The starting design is an antibody Fv that lies along a helical face of its target, a DUF2188 domain-containing protein from an unclassified Methylobacterium.

Target: MARERFTVNPNGDKGWTVKKGGAVIANTATQEDGIDRAVTAAKKVENGGGKAQVLIKNREGKVRDERTYGDDPNPPKG

Starting Fv: VH: EVQLVESGGGLVQPGGSLRLSCAASGFTFSSYSMSWVRQAPGKGLEWVSVIDGRGSTYYADSVKGRFTISRHNSKNTLYLQMNSLRAEDTAVYYCARLTFSSSVWGQGTTVTVSS VL: DIVMTQSPSFLSASVGDRVTITCRASQGVDEYDLAWYQQKPGKAPKLLIYAADFLQSGVPSRFSGSGSGTEFTLTISSLQPEDFATYYCQQNRQMNGITFGQGTKLEIK

Computed backbone of the complex, before any changes:
């Protein structure tokens, strides 16, 4: 399965945008809330047996941090 | 470390006005949306209003036109101006920071609307 | 606005019991916006569960959440004496409005 990509992006003076693959899935007032939302989404993917990554951008839009979830393409059943 | 402290509650007659304050500390106040939540004696929680860091507001229908939420970011203070008070506005009023994955609440301040 | 209705409003149970509290929304609620709170008398509410099924830091694992769409549940697998409190579901759309359920009071039998 392809790794699901979540990004935490600045949204000018309107806060932060969380995207899944490119589609906006949330808007948050702070980066901290955006990170929490994206990480929660990535953990739900991992809990379902998938793989995900979260890319965290700074205020200039450059990626400063990456977090990886799910390393096993064949998760245990049950 | 993160603290919210309400003040300004008291006894007021119906039709009167009261201004609540909430002093915030331990976080970057201007970055967060802030809410007022009230709880009438023996009743459940009722969200009242929210204001974001830029001053955009939203109100519960029960208080629209009577209550005004505001903030002073350089003073780390949230306000609730309550006008045309009614007996049903009697409650403990909480200042709250309600985010996606966390909540911070003050101790509450009591408003009693009674003749 | 979204109306959140809890069932039951009142529940009497014994230490060690499994308890389930249901929250029904008047329209679909994004699971990421759904939270559960615990409140004890004279205290401010405490966040237990966010995003429908994620435990807040420091919350015991006997608490769990589930659900999507219009129906969500809070389950306590083995009640402890400190779990007797009032429980609220909440939907939190931030600047699009916040609503709480009416509450479920859980008392010791």
């Amino acid at each position: 399965m392809a790794r699901e990509r979540f990004t935490v992006n600045p949204n000018g003076d309107k806060g932060w945008t969380v995207k899944k693959g490119g589609a906006v899935i949330a808007n948050t007032a702070t980066q901290e809330d955006g990170i929490d939302r994206a990480v929660t989404a990535a953990k739900k993917v991992e809990n379902g047996g998938g793989k995900a990554q979260v890319l965290i951008k700074n205020r200039e839009g450059k990626v400063r941090d990456e977090r990886t979830y799910g390393d096993d393409p064949n998760p245990p059943k049950g | 470390e993160v603290q919210l402290v309400e003040s300004g509650g008291g006894l007021v007659q119906p039709g009167g006005s009261l201004r609540l304050s909430c002093a915030a500390s331990g976080f970057t106040f201007s970055s967060y949306s802030m809410s007022w939540v009230r709880q009438a004696p023996g009743k459940g929680l009722e969200w009242v209003s929210v204001i974001d860091g830029r001053g955009s507001t939203y109100y519960a229908d029960s208080v629209k036109g009577r209550f005004t939420i505001s903030r002073h970011n350089s003073k780390n203070t949230l306000y609730l101006q309550m006008n045309s008070l009614r007996a049903e506005d009697t409650a403990v009023y909480y200042c709250a920071r309600l985010t996606f994955s966390s909540s911070v609440w003050g101790q509450g301040t009591t408003v009693t609307v009674s003749s | 606005d979204i109306v959140m209705t809890q069932s039951p409003s009142f529940l009497s149970a014994s230490v060690g019991d499994r308890v389930t509290i249901t929250c029904r929304a008047s329209q679909g609620v994004d699971e990421y916006d759904l939270a559960w709170y615990q409140q004890k008398p004279g205290k401010a509410p405490k966040l237990l569960i966010y995003a429908a099924d994620f435990l807040q830091s420091g919350v015991p694992s006997r608490f769990s959440g589930s659900g999507s769409g219009t129906e969500f549940t809070l389950t306590i697998s083995s009640l402890q004496p400190e779990d007797f409190a009032t429980y609220y579901c909440q939907q939190n759309r931030q600047m699009n409005g916040i609503t709480f359920g009416q509450g479920t009071k859980l008392e010791i039998k």

Numbering is sequential along each chain. VH Tyr32 and the CDR-H3 residues Thr99, Phe100 and Ser101 cover the target from Thr30 to Thr40, while VH Arg54 reaches target Asp13. Farther along the helix, VL Tyr32 and Phe54 flank target Thr40 and Lys44, and VL Glu31 and Asp53 form salt bridges to that lysine. All structures and binding effects here are computed and await experimental confirmation. Each mutant is built on the reference, the best design up to that point.

VL Tyr32Ile replaces a CDR-L1 ring that lies across target Arg37, Thr40, Ala41 and Lys44. All told, the mutant is predicted to bind more weakly. It has no reliable placement on the target, perhaps because isoleucine covers less of the helix and nothing makes up the difference.

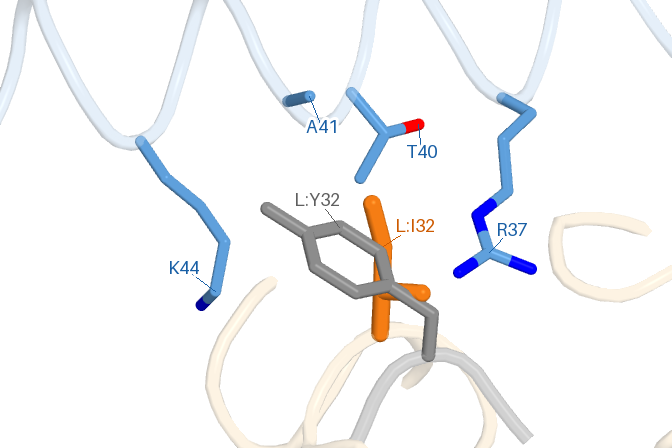
VL Tyr32Ile beside target Arg37, Thr40, Ala41 and Lys44, with the old side chain gray, the new one orange and the target blue. In every panel, a dashed line is a polar contact in that particular model; some don't hold up in repeat predictions, and the text doesn't count them.

VL Tyr32Phe + Tyr50Thr removes the hydroxyl from the same ring and shortens a framework residue that grazes target Thr40. Following these substitutions, predicted binding is reduced. The pose becomes uncertain, and the loss cannot be assigned to either change.

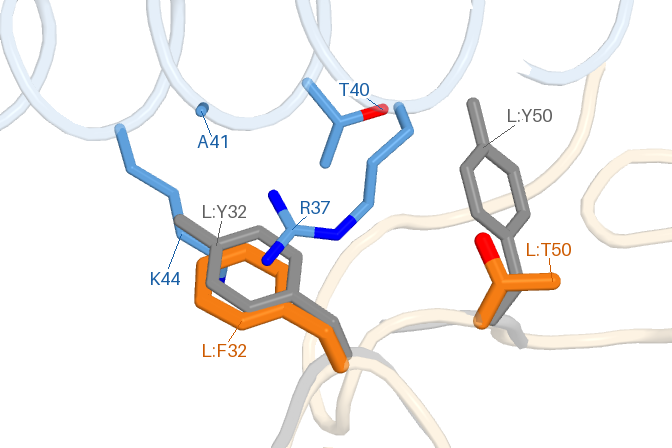
VL Tyr32Phe + Tyr50Thr, overlaid on the reference pose, with target Arg37, Thr40, Ala41 and Lys44.

VH Tyr32Met + Thr99Ile alters a tyrosine that rests on target Thr30 and hydrogen-bonds to Glu32, along with a threonine that lies against target Asp33. Set against the reference, its modelled binding is inferior. No dependable pose emerges. Both substitutions remove a hydroxyl near an acidic surface, and either could be responsible.

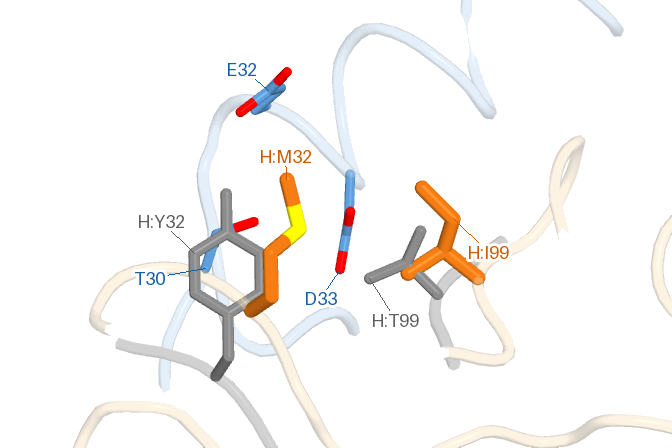
VH Tyr32Met + Thr99Ile with target Thr30, Glu32 and Asp33.

VL Gln56Lys + Met95Ile changes CDR-L2 and CDR-L3 residues that have no persistent contact with the target. The mutant should bind about as the reference does. Neither new side chain engages the target, which probably explains the indifference, and the starting design stays.

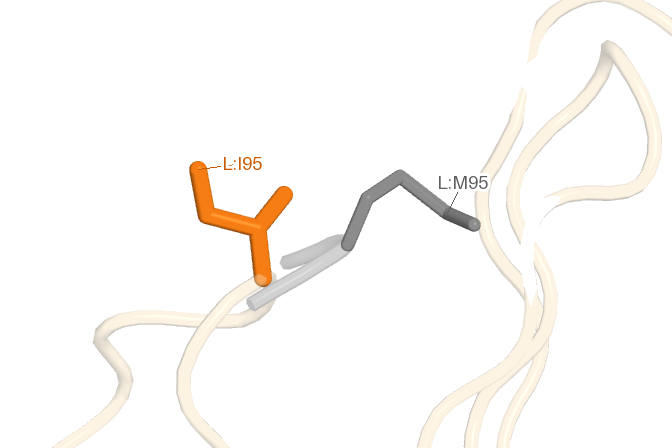
VL Met95Ile, with no target residue near enough to draw.

VL Tyr32Ile + Asp33Asn again replaces the ring spanning target Arg37 to Lys44, and also neutralizes its neighbor, an aspartate with no steady partner. All told, this mutant is predicted to bind more strongly, and it becomes the reference. The pose shifts. VL Ile32 rests on target Arg37, Thr40 and Ala41, while VL Asn33 hydrogen-bonds to Arg37 and to the backbone of Ile25 in the adjoining strand. VL Asp30 also reaches Ile25, although VH Ser101 loses its bond to target Asp36 and VH Arg54 nears the like charge of target Arg59. Since Tyr32Ile alone was unfavorable, Asn33 makes the difference in this background, probably because an amide can donate hydrogen bonds as well as accept them.

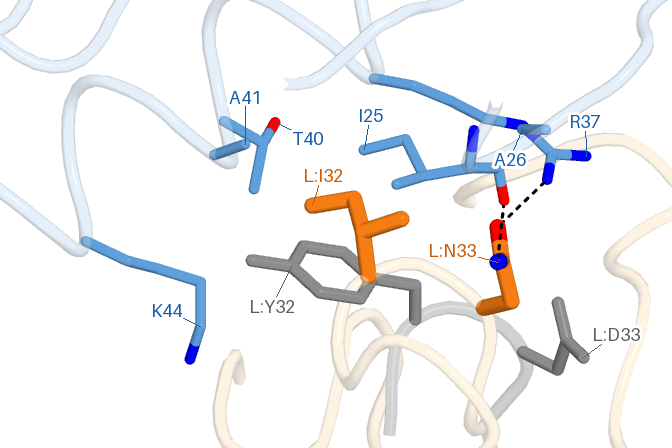
VL Tyr32Ile + Asp33Asn with target Ile25, Ala26, Arg37, Thr40, Ala41 and Lys44.

VH Ser31Arg puts a long cation in place of a CDR-H1 serine that just brushes target Thr30. Following the substitution, predicted binding is essentially unaltered. The arginine remains equally peripheral, apparently finding no partner for its charge, and is not retained.

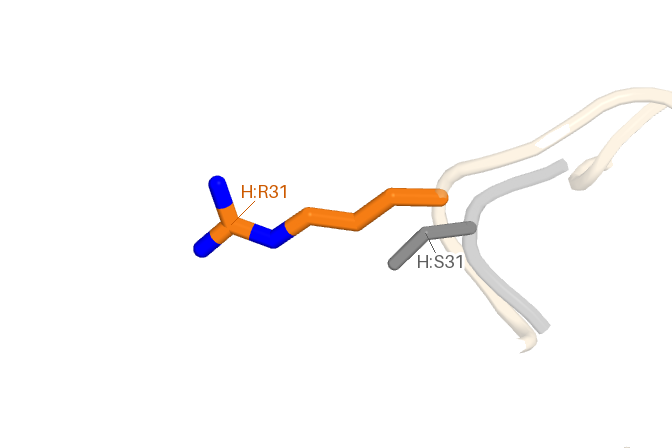
VH Ser31Arg, with no target residue within drawing range.

VH Phe100Trp + VL Asp53Leu enlarges the ring lying on target Asp36, Arg37 and Thr40 and replaces an aspartate paired with target Lys44. Compared with the reference, its computed binding is far inferior. The Fv no longer settles into a trustworthy pose. Leucine cannot form the salt bridge and tryptophan may crowd the helix, but their effects are not separated.

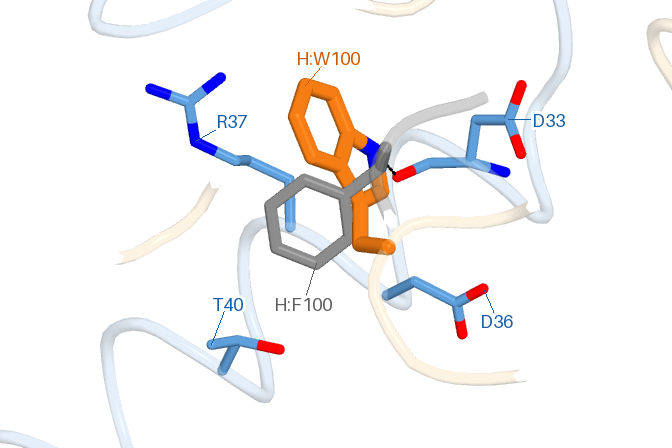
VH Phe100Trp with target Asp33, Asp36, Arg37 and Thr40.

VL Arg93Tyr changes a CDR-L3 residue that hydrogen-bonds to the backbone of target Val24 and pairs, main chain to main chain, with Asn27. The mutant should bind less avidly than the reference. Tyrosine keeps the Asn27 pairing and lies against target Ile25 and Ala26, but the Val24 bond disappears. This strand seems to reward arginine's hydrogen bond more than added nonpolar contact.

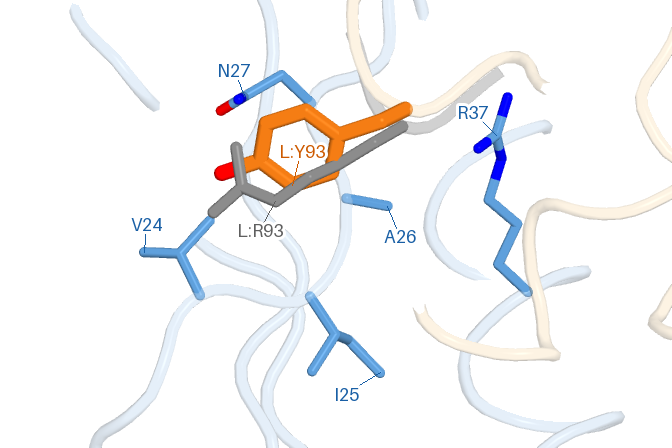
VL Arg93Tyr with target Val24, Ile25, Ala26, Asn27 and Arg37.

VL Asp53Gln + Phe54Thr replaces the CDR-L2 aspartate bridging to target Lys44 and the ring resting on Thr40 and Lys44. All told, the mutant is predicted to bind much more weakly. Its placement is unresolved, plausibly because the lysine loses a countercharge and a nonpolar cover at once. Both mutants lacking Asp53 fare very poorly, though each carries a second substitution.

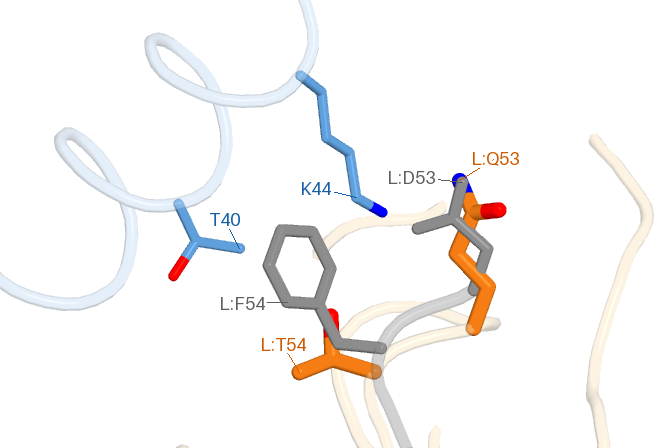
VL Asp53Gln + Phe54Thr with target Thr40 and Lys44.

VL Ile32Phe restores an aromatic ring where isoleucine meets target Arg37, Thr40 and Ala41. Following the substitution, modelled binding is reduced. The ring extends to target Lys44, VH Ser101 regains target Asp36, and VL Asp30 trades Ile25 for a salt bridge to Arg37. However, VL Asn33 loses its hydrogen bonds to both Ile25 and Arg37. The compact isoleucine thus appears valuable because it lets Asn33 reach its partners.

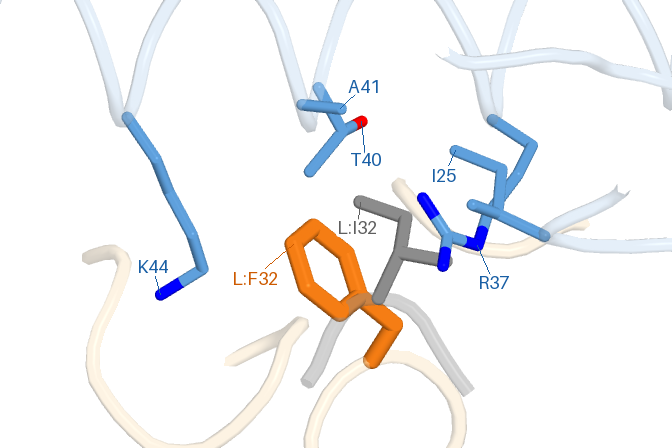
VL Ile32Phe with target Ile25, Arg37, Thr40, Ala41 and Lys44.

VH Phe100Ser exchanges the CDR-H3 ring on target Asp36, Arg37 and Thr40 for a small hydroxyl side chain. Set against the reference, its predicted binding is superior, and the substitution is carried forward. Ser100 hydrogen-bonds to target Asp33 and Arg37, and its backbone bonds to Asp33 and Asp36. VH Ser101 now engages Asp36 through both side chain and backbone, and VL Tyr50 settles on target Thr40, while VL Asp30 slips from Ile25. Removing the ring probably lets the loop approach charged residues that are better served by hydrogen bonds.

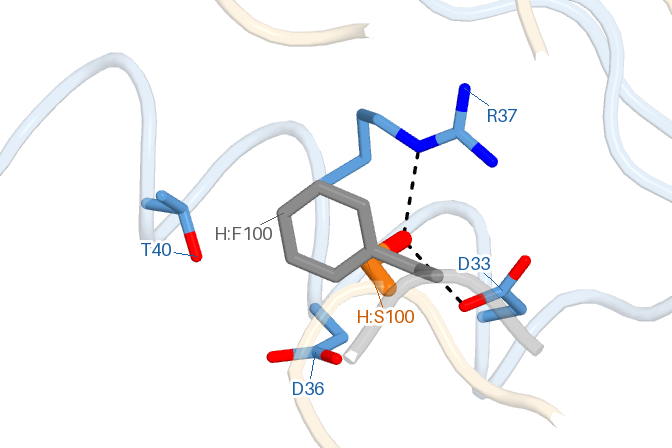
VH Phe100Ser with target Asp33, Asp36, Arg37 and Thr40.

VH Thr99Ile, now on its own, replaces a threonine that only skims target Asp33 and Asp36. The mutant should bind more avidly, and it becomes the reference. Ile99 sits against Asp36 and VL Arg93 gains contact with target Ile25, though VH Ser100 loses a bond to Asp33 and VL Met95 eases off target Asn27. The larger side chain may fill space beside the helix. Its earlier poor showing could reflect either the accompanying VH Tyr32Met or the different background.

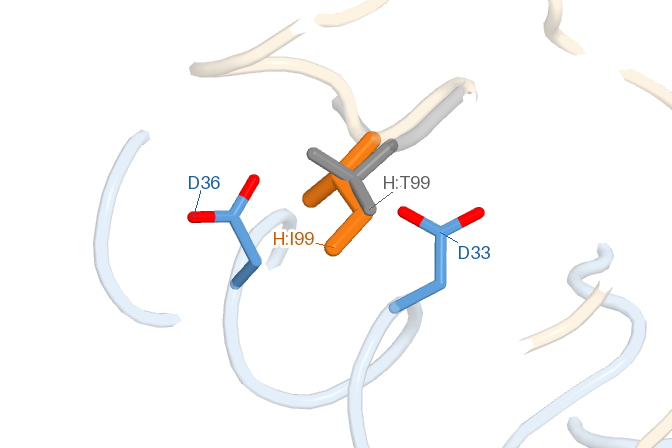
VH Thr99Ile with target Asp33 and Asp36.

VL Asp30Thr + Glu31Lys removes neighboring CDR-L1 acids, which in this reference lie against target Ile25 and Lys44, respectively. All told, the mutant is predicted to bind far more weakly. Thr30 hardly reaches Ile25, and Lys31 stays against Lys44. Repulsion between the lysines is a likely contributor, but the threonine may share the blame.

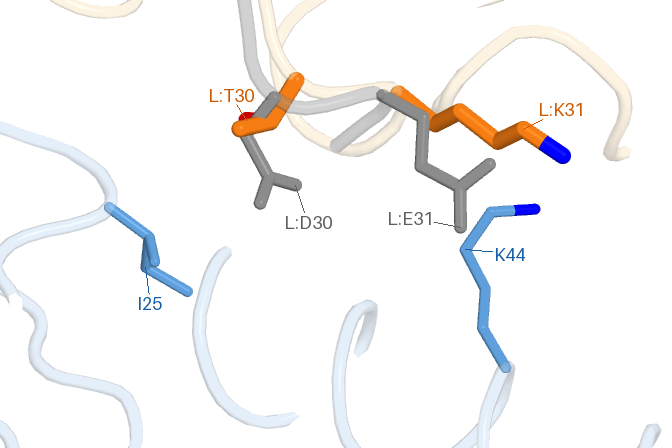
VL Asp30Thr + Glu31Lys with target Ile25 and Lys44.

VL Gln94Gly removes a CDR-L3 side chain in only glancing contact with target Asn27. Following the substitution, computed binding is sharply reduced. Glycine skims target Asn27 and Arg37; elsewhere, VH Tyr32 loses target Glu32 and VH Arg54 gains a salt bridge to target Asp13. These contacts do not readily explain so large a loss. Glycine may loosen the loop that pairs with the target strand.

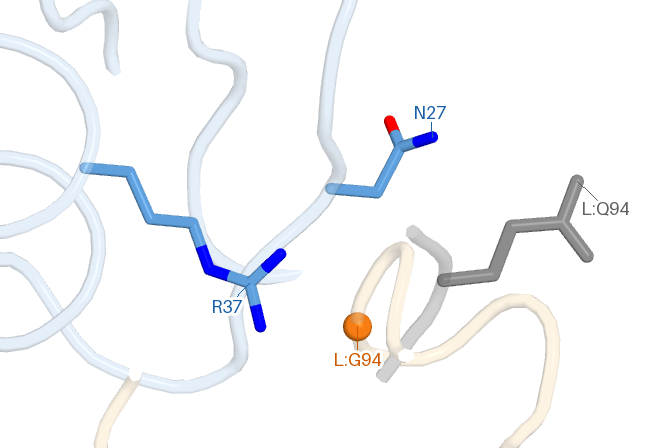
VL Gln94Gly with target Asn27 and Arg37.

VH Ser31Pro + VL Asp30Asn changes a serine at the fringe of target Thr30 and Glu32 and the aspartate beside target Ile25. Against the reference, its modelled binding is markedly inferior. Pro31 grazes Glu32 and Asn30 keeps Ile25, while VL Arg93 leaves Ile25 and VH Ser100 gains a bond to target Asp36. Such modest changes leave the result unexplained, though proline's rigidity or the lost negative charge could contribute.

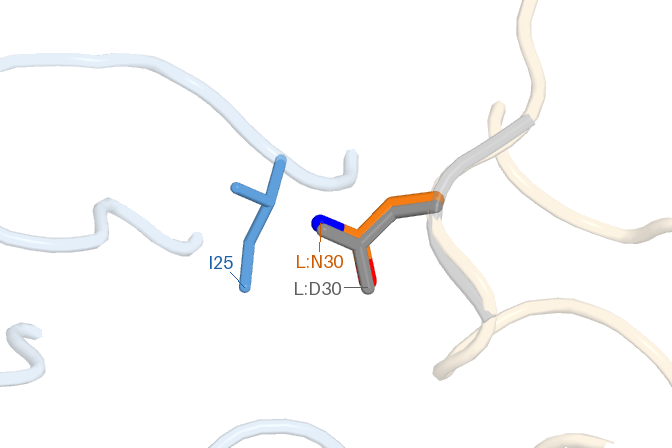
VL Asp30Asn with target Ile25.

VL Asp30Gly + Glu31Asp removes the side chain touching target Ile25 and shortens the acid lying along target Lys44. The mutant should bind more avidly than the reference, which it replaces. Gly30 has no lasting contact, but Asp31 both rests against Lys44 and forms a salt bridge with it. The gain comes even though VH Tyr32 parts from target Glu32 and VH Ser100 lies less closely on Arg37. The shorter acid probably meets the lysine better, and glycine may help the loop adjust, but neither is tested alone.

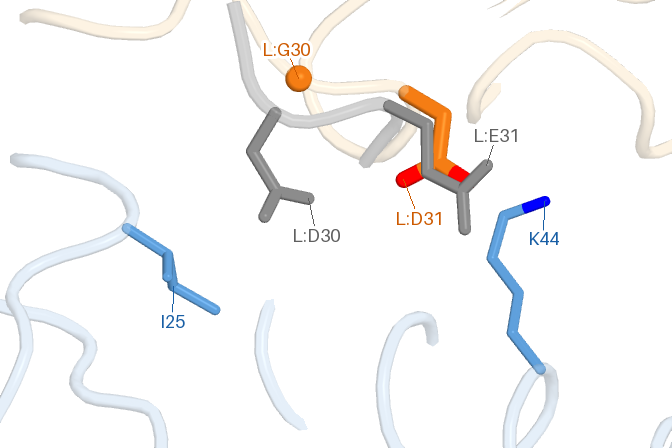
VL Asp30Gly + Glu31Asp with target Ile25 and Lys44.

VL Ile32Asn puts an amide where isoleucine now nestles among target Ile25, Arg37 and Ala41. All told, the mutant is predicted to bind much more weakly. Asn32 retains only Ala41, and VL Asp31 no longer lies snugly against Lys44. Added contacts from VH Ser100 to target Asp33 and Arg37 do not compensate. The site between strand and helix appears to need a nonpolar occupant.

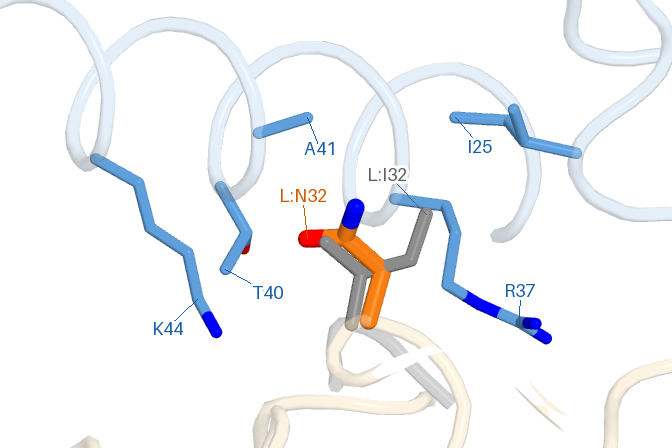
VL Ile32Asn with target Ile25, Arg37, Thr40, Ala41 and Lys44.

VH Ser31Asp introduces an acid at the serine bordering target Glu32. Following the substitution, predicted binding is about the same, and serine is kept. Asp31 sits near the like charge of Glu32 at no evident cost, presumably because this edge is open to solvent.

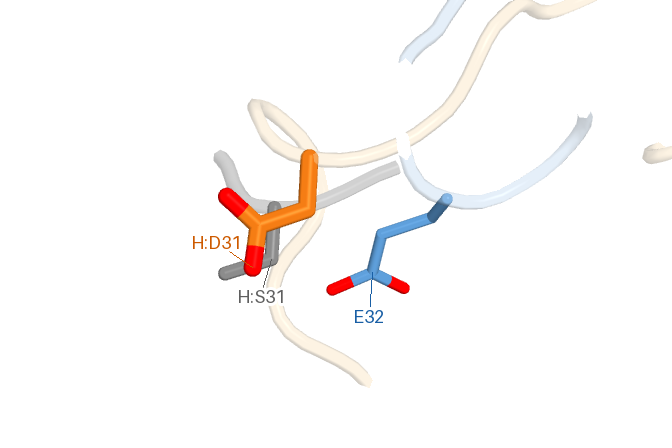
VH Ser31Asp with target Glu32.

The best design overall carries VH Thr99Ile + Phe100Ser and VL Asp30Gly + Glu31Asp + Tyr32Ile + Asp33Asn. Its interface is modelled with confidence, and it is predicted to bind far better than the starting Fv.

Final Fv: VH: EVQLVESGGGLVQPGGSLRLSCAASGFTFSSYSMSWVRQAPGKGLEWVSVIDGRGSTYYADSVKGRFTISRHNSKNTLYLQMNSLRAEDTAVYYCARLISSSSVWGQGTTVTVSS VL: DIVMTQSPSFLSASVGDRVTITCRASQGVGDINLAWYQQKPGKAPKLLIYAADFLQSGVPSRFSGSGSGTEFTLTISSLQPEDFATYYCQQNRQMNGITFGQGTKLEIK

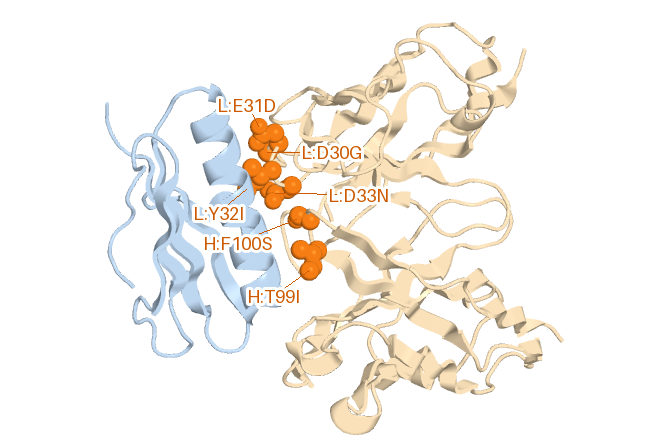
The final complex, with the target pale blue, the Fv pale orange and side chains that differ from the start as orange spheres.

The predictions favor a binder that grips both the target's helix and its neighboring strand. Between target Ile25, Arg37 and Ala41, they favor a compact nonpolar residue at VL 32, provided that Asn33 is there to hydrogen-bond to Arg37 and the Ile25 backbone. Around target Asp36 and Arg37, they favor small polar residues at VH 100 and 101, with isoleucine at VH 99. Target Lys44 is best met by aspartates at VL 31 and 53 and the ring of VL Phe54, and glycine is accepted at VL 30, although this evidence comes from paired substitutions. Along the strand, VL Arg93 supplies hydrogen bonds to the Val24 and Asn27 backbones, and VL Gln94 is worth keeping despite its scant contact.

The predictions argue against a ring or an amide at VL 32 once Asn33 is present, a bulky aromatic at VH 100, tyrosine at VL 93 and glycine at VL 94. More tentatively, they discourage removing the acids around target Lys44 or placing a positive charge beside it. Changing the charge at peripheral VH 31 offers no predicted gain.